The target is the ribonuclease VapC from Pseudomonadota.

Target sequence: MILVDTNVWSEAFRPRPDEGVRAWAAANADGMWLSTIVIGELLSGVALMPHGKRREAITAGYDELIASYGTRIAAFDLDAARRYGEVLAFLEAAGRNPGTADAQIAATALARGMALATRNIRDFKGLGLTLIDPWQG

Starting nanobody (VHH), numbered sequentially along its chain: DVQLVESGGGLVQPGGSLRLSCAASGRTFSSYNMGWFRQAPGKEREFIGAIDDIFGIKYYALSEKGRFTISRDNSKNTLYLQMNSLRPEDTAVYYCAASRDLTFIAEEYDYWGQGTLVTVSS

Structure prediction before any mutation:
């Protein structure tokens, strides 16, 4: 089970998407999970776009993604909230400040015993998470 | 380069259903973002929907939400458009298109099929 960070999902929209990420996503499709925090970031990003056909299309795409993932959506629930304090304390002691959303995503992955796929490996090192960088394979 | 050939068009009555296919040949089909467009007589080419090449997320024009479904089968190098509850205003030439970058703008697509005509008439 792999919780997929926002920056991995967003690769679909970057110019010349990374071939390693494409191959990784194809190989791991059945094991990929959405975080409710990631969903919030994706939806807030599209909500801030100018009105128009692009915004409409991306909104529809994210609604379809959410619907298709069904039982593979990991909520930031009570168990994750309990882990969140531990994550923040560790990151602060390590001199890191990855932001509230990143800490909540990490706490969700810890509470569920999931790996975390992200581009920002170094923001999460030392938390006891299995970390995957899809850009590196 | 990829070559695209649409099929499955024809005459259908209002309220009917039709499934269009887009067969791809050439370079690896799975490396392309795919889209469906249509062009009614006297109108500009209109975006229907797209499917991205990484996660298979399906993006739809708001006007088509709920009636049309895009899917792809990478093992068969084929893109599909399932059209339900068809109306006379859906009459158009339907095109599939491919691009390296995810886009919803016809001018940004690199490869195009020749189109298949769908006529919705009683």
């Amino acid at each position: 089970m792999i919780l997929v960070d926002t920056n991995v999902w967003s690769e679909a929209f970057r110019p010349r998407p990374d071939e390693g990420v494409r191959a990784w996503a194809a190989a791991n499709a059945d094991g990929m999970w959405l975080s409710t925090i990631v969903i919030g970031e994706l939806l807030s990003g599209v909500a801030l776009m100018p009105h128009g056909k692009r915004r409409e299309a991306i909104t529809a795409g994210y609604d379809e993604l959410i619907a298709s993932y069904g039982t593979r959506i990991a909520a930031f629930d009570l168990d994750a909230a309990r882990r969140y304090g531990e994550v923040l304390a560790f990151l602060e002691a390590a001199g890191r400040n990855p932001g509230t959303a990143d800490a909540q995503i990490a706490a969700t992955a810890l509470a569920r015993g999931m790996a975390l796929a992200t581009r920002n490996i170094r923001d999460f090192k030392g938390l006891g998470l299995t970390l995957i960088d899809p850009w590196q394979g | 380069d990829v070559q695209l050939v649409e099929s499955g068009g024809g005459l259908v009555q209002p309220g009917g259903s039709l499934r269009l296919s887009c067969a791809a040949s050439g370079r690896t089909f799975s490396s392309y973002n795919m889209g469906w467009f249509r062009q009614a007589p006297g109108k500009e080419r209109e975006f229907i929907g797209a499917i991205d090449d990484i996660f298979g997320i399906k993006y739809y024009a708001l006007s088509e939400k709920g009636r049309f479904t895009i899917s792809r089968d990478n093992s068969k190098n084929t893109l599909y458009l399932q059209m339900n509850s068809l109306r006379p205003e859906d009459t158009a030439v339907y095109y599939c298109a491919a691009s390296r970058d995810l886009t919803f703008i016809a001018e940004e697509y690199d490869y195009w099929g020749q189109g298949t005509l769908v006529t919705v008439s009683s």

All structures and binding outcomes described here come from computation, and none has been measured.

## Variant 1

Carrying D52->W/D53->E, the complex is predicted to be far less stable than with the starting design, the first baseline. In the binder's CDR2, D52 rests against target A12 and D53 forms a salt bridge with target R22. The variant has no reliable bound pose. Two larger side chains may crowd the loop, but their effects cannot be separated.

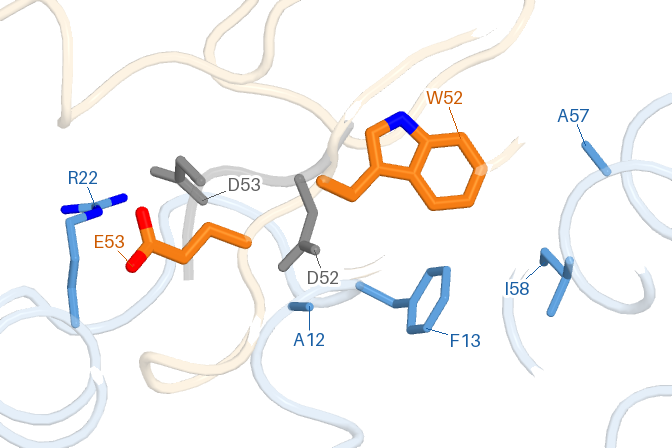
D52->W/D53->E laid onto the baseline pose, with old side chains in gray, new ones in orange, and target residues including A12, F13 and R22 in blue. Each close-up shows one of several predicted models, with close polar atoms joined by dashes; the discussion ignores those that don't recur across predictions.

## Variant 2

Introducing I54->L/F55->Y into CDR2 raises the predicted affinity. L54 keeps the isoleucine's contacts with target E11, P17 and R22, but gives up A12. Y55 sits where the phenylalanine does, among target V8, W9, A12, A25 and M32, and adds a hydrogen bond to the backbone of V8. A polar anchor gained with the ring's packing intact is a plausible cause, although the leucine may also contribute. This variant becomes the baseline.

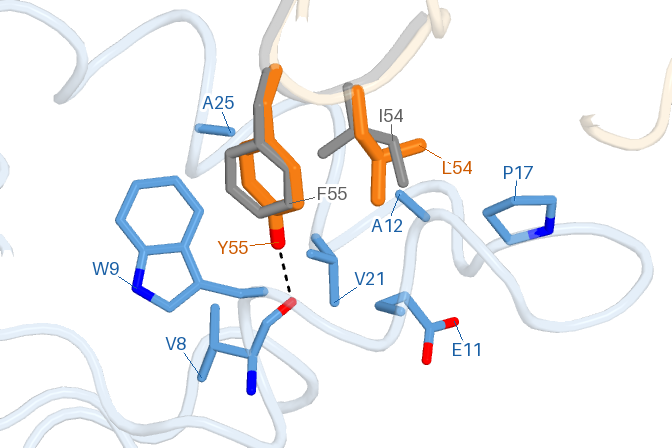
I54->L/F55->Y with target V8, W9, E11, A12, P17 and A25.

## Variant 3

Y55->P/R100->K is predicted to be severely detrimental to binding. Proline removes the ring and hydroxyl that engage the target around V8, and it restricts the CDR2 backbone. In CDR3, lysine preserves the positive charge that R100 holds near target R16. No dependable pose emerges, and proline is the likelier cause on chemical grounds only.

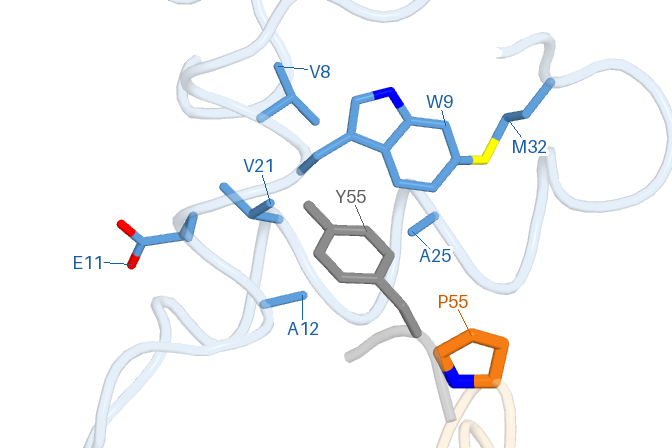
Y55->P with target V8, W9, A12, A25 and M32.

## Variant 4

Bearing the F104->Y mutation, the nanobody is expected to bind much less strongly. In the baseline, F104 of CDR3 lies against R54, A57 and I58 on a target helix. The variant cannot be placed with confidence, though it differs only by a hydroxyl. That group may lack room here, or may shed its water without finding a hydrogen-bond partner like the one available to binder Y55.

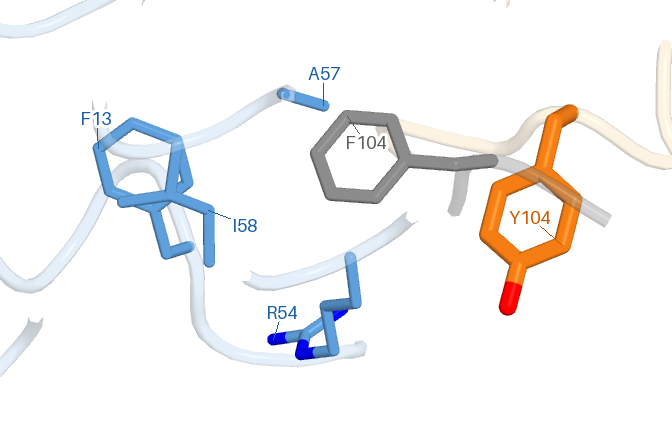
F104->Y with target F13, R54, A57 and I58.

## Variant 5

With K58->I/D101->W, the modelled complex is far less stable than the baseline. K58 in CDR2 only grazes target A60, G61 and E64, whereas D101 in CDR3 contacts target P15 and hydrogen-bonds to the backbone of R16. A bulky indole may fit poorly against this target loop, but the new contacts are unresolved and either mutation could be responsible.

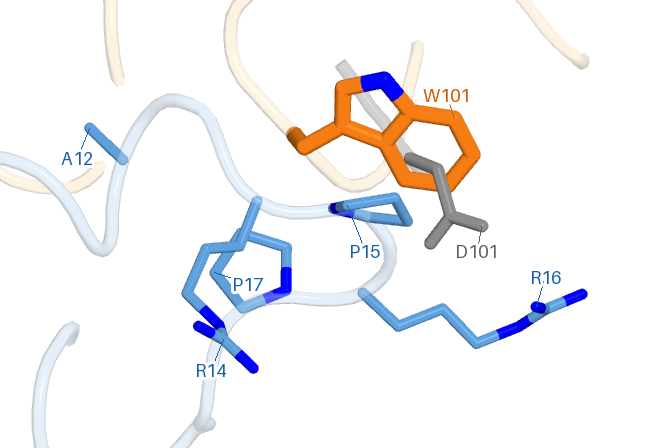
D101->W with target R14, P15, R16 and P17.

## Variant 6

Introducing D53->Q/Y59->V into CDR2 sharply lowers the computed affinity. Glutamine removes the charge that pairs with target R22. Valine is probably too short to cover target F13, A57, I58 and G61 as the ring of Y59 does. The variant yields no trustworthy pose, and the share of each mutation is unknown.

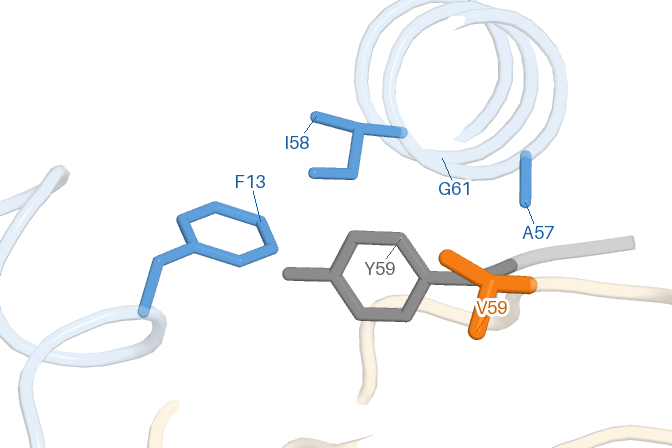
Y59->V with target F13, A57, I58 and G61.

## Variant 7

S30->E/D101->M appears highly detrimental to predicted binding. S30 in CDR1 makes only glancing contact with target R22, while methionine at binder position 101 lacks the carboxylate that suits the backbone of target R16. Neither new side chain can be located reliably, so the contacts do not show which matters more.

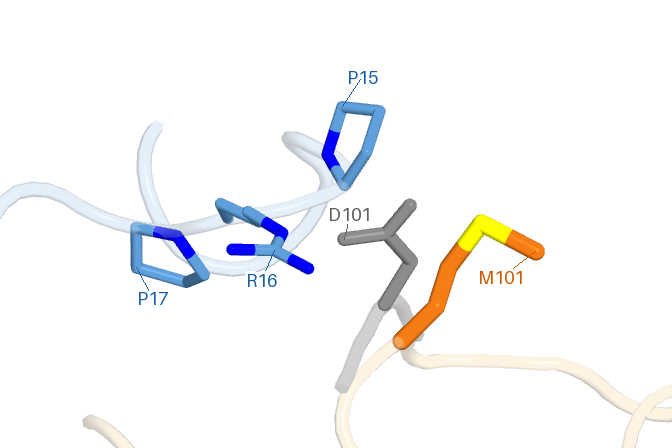
D101->M with target P15, R16 and P17.

## Variant 8

Bearing Y55->P/D101->I, the nanobody is predicted to bind far more weakly. The mutations remove side chains that hydrogen-bond to the target backbone at V8 and R16, and no convincing complex results. Both variants with P55 fare badly, which suggests a need for the ring, although each carries a second mutation.

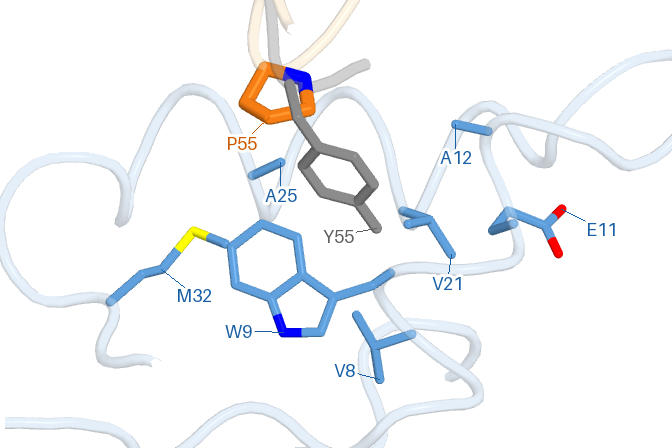
Y55->P laid onto the baseline pose, with target V8, W9, A12, A25 and M32.

## Variant 9

Carrying D53->S, the complex is computed to be more stable than the baseline. The salt bridge to target R22 disappears, and the serine only brushes that residue. Elsewhere, binder S31 gains a hydrogen bond to target E19, and framework Y60 settles against target E64. The smaller side chain may let the nanobody seat itself in a way that more than repays the lost ion pair. This variant is the new baseline.

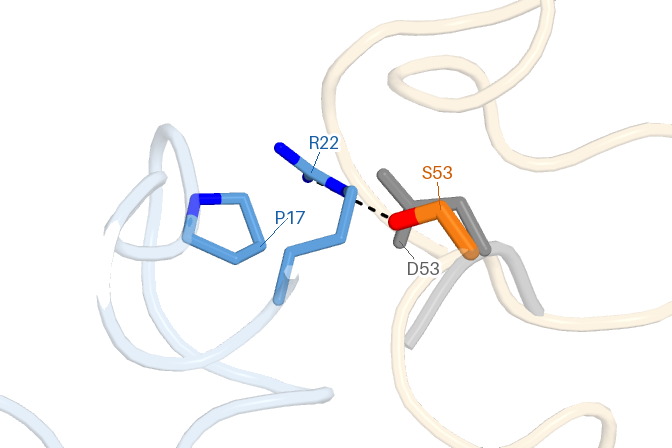
D53->S with target P17 and R22.

## Variant 10

Introducing Y55->R/Y59->R greatly lowers the expected affinity. Both CDR2 tyrosines cover largely nonpolar target surface, Y55 around V8 and W9, and Y59 around F13 and I58. The variant has no well-defined pose, plausibly because charged groups are costly to bury in such patches.

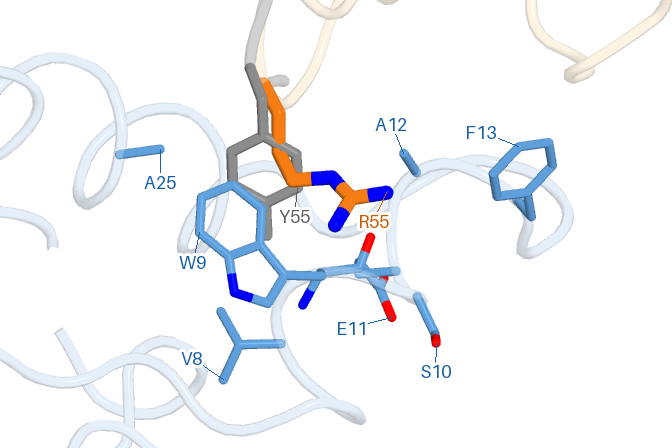
Y55->R laid onto the baseline pose, with target V8, W9, A12 and A25.

## Variant 11

L102->V is modelled as strongly detrimental to binding. At this CDR3 position, valine still touches target F13, as leucine does. Binder Y60 loses target E64, while binder S53 gains a backbone hydrogen bond with target R22 and binder L54 picks up target A12 and V21. These exchanges do not explain so large a loss. The shorter, beta-branched valine may simply fit F13 less closely.

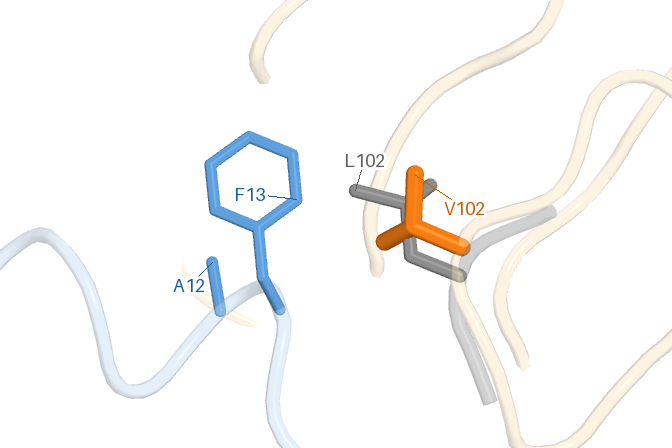
L102->V with target A12 and F13.

## Variant 12

With the L54->N mutation, the nanobody is expected to bind much less tightly. In the baseline, L54 lies against target P17, E11 and R22, the last two offering aliphatic stretches as well as charges. Asparagine is similar in size but polar, and it leaves the pose uncertain. The site therefore seems to prefer a hydrocarbon side chain such as leucine or the original isoleucine.

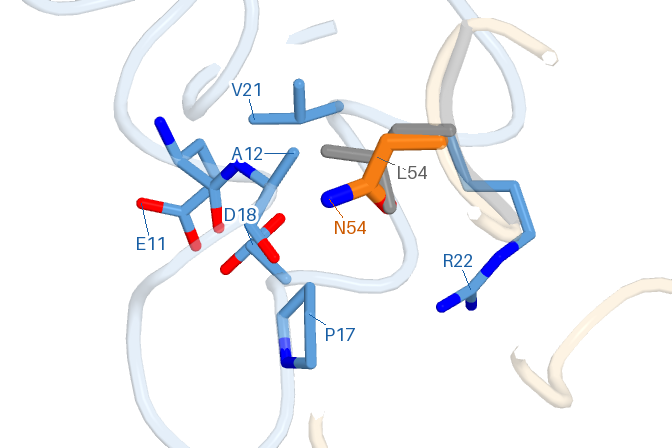
L54->N laid onto the baseline pose, with target E11, P17, V21 and R22.

## Variant 13

Carrying D52->R, the predicted complex is much less stable than the baseline. Binder D52 has only marginal contact with target A12, yet arginine there leaves no credible pose. Together with the tryptophan of variant 1, this suggests limited room, although charge reversal or a disturbed CDR2 shape could also account for the loss.

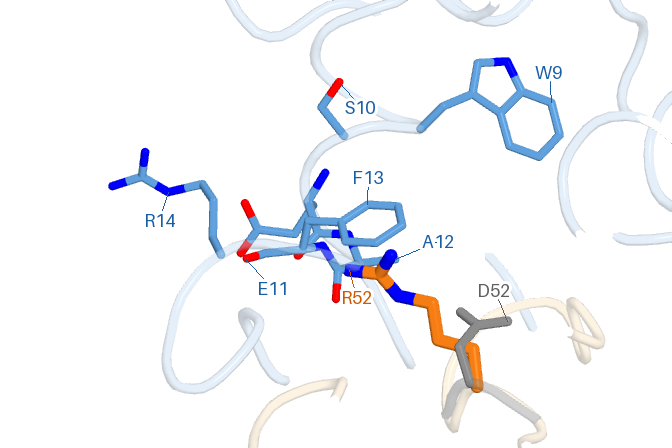
D52->R laid onto the baseline pose, with target W9, A12, F13 and R14.

## Variant 14

Introducing Y55->M steeply lowers the modelled affinity. Methionine still reaches target V8, W9, A25 and M32, but loses A12 and the hydrogen bond to V8. Binder L54 trades target P17 for A12 and V21, and framework L62 parts from target E56. Nonpolar bulk alone seems insufficient: the flat ring and the hydroxyl probably both help to position CDR2.

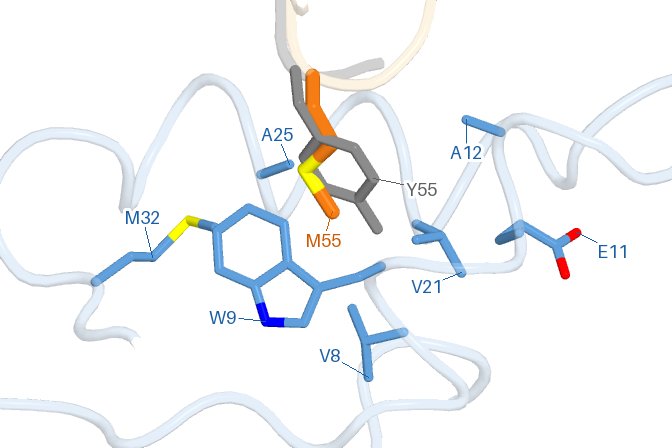
Y55->M with target V8, W9, A12, A25 and M32.

## Variant 15

D101->Q/Y109->F, both in CDR3, is predicted to benefit binding. In the baseline, D101 hydrogen-bonds to the backbone of target R16, whereas Q101 leans on target P15, so that bond is evidently dispensable here. Binder position 109 makes no persistent target contact with either ring. Glutamine may suit the target loop better, or F109 may act through the shape of CDR3. Both mutations are kept.

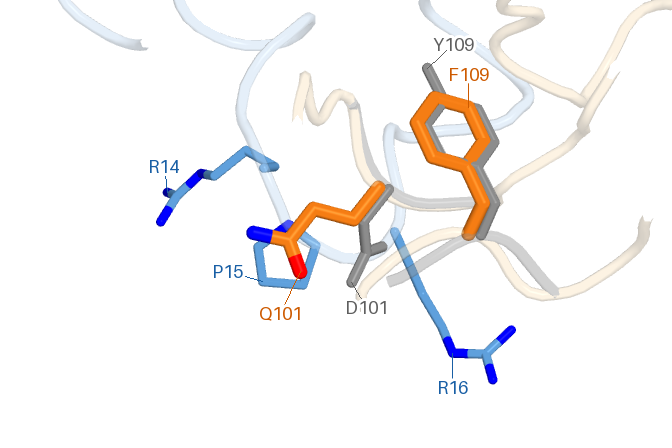
D101->Q/Y109->F with target R14, P15 and R16.

## What the target asks of a binder

Variant 15 is the best design overall. It carries D53->S/I54->L/F55->Y/D101->Q/Y109->F and is predicted to bind far better than the start.

Final sequence: DVQLVESGGGLVQPGGSLRLSCAASGRTFSSYNMGWFRQAPGKEREFIGAIDSLYGIKYYALSEKGRFTISRDNSKNTLYLQMNSLRPEDTAVYYCAASRQLTFIAEEFDYWGQGTLVTVSS

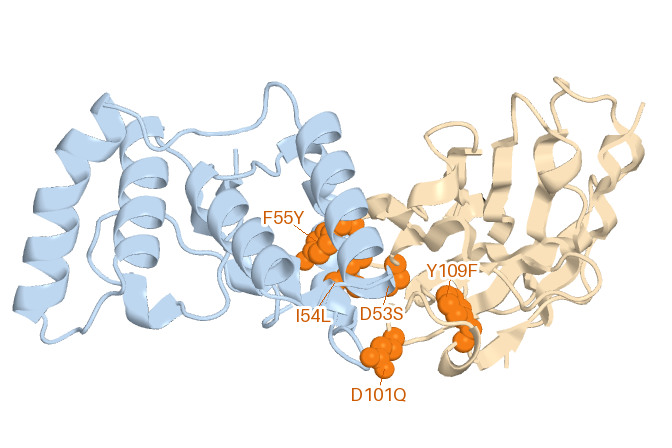
The whole final complex, with the target in pale blue, the binder in pale orange and side chains that differ from the start as orange spheres.

The predictions favor closely fitted aromatic and aliphatic side chains against the target's helices. In CDR2, tyrosine is preferred at position 55, where it covers the patch around target W9 and bonds to the backbone of V8. Beside it, an aliphatic residue at 54 meets target P17, and Y59 covers target F13, I58 and G61. Binder I57, which is never varied, contacts target G61 and L65. In CDR3, the predictions favor leucine at 102 against target F13 and phenylalanine at 104 against target R54, A57 and I58.

Around this core, neutral polar residues do well: serine at binder position 53 and, in company with F109, glutamine at 101. The single changes to avoid are arginine at 52, asparagine at 54, methionine at 55, valine at 102 and tyrosine at 104. Proline or arginine at 55, valine or arginine at 59, and large nonpolar residues at 101 also fare poorly in the predictions, though that evidence comes only from paired mutations.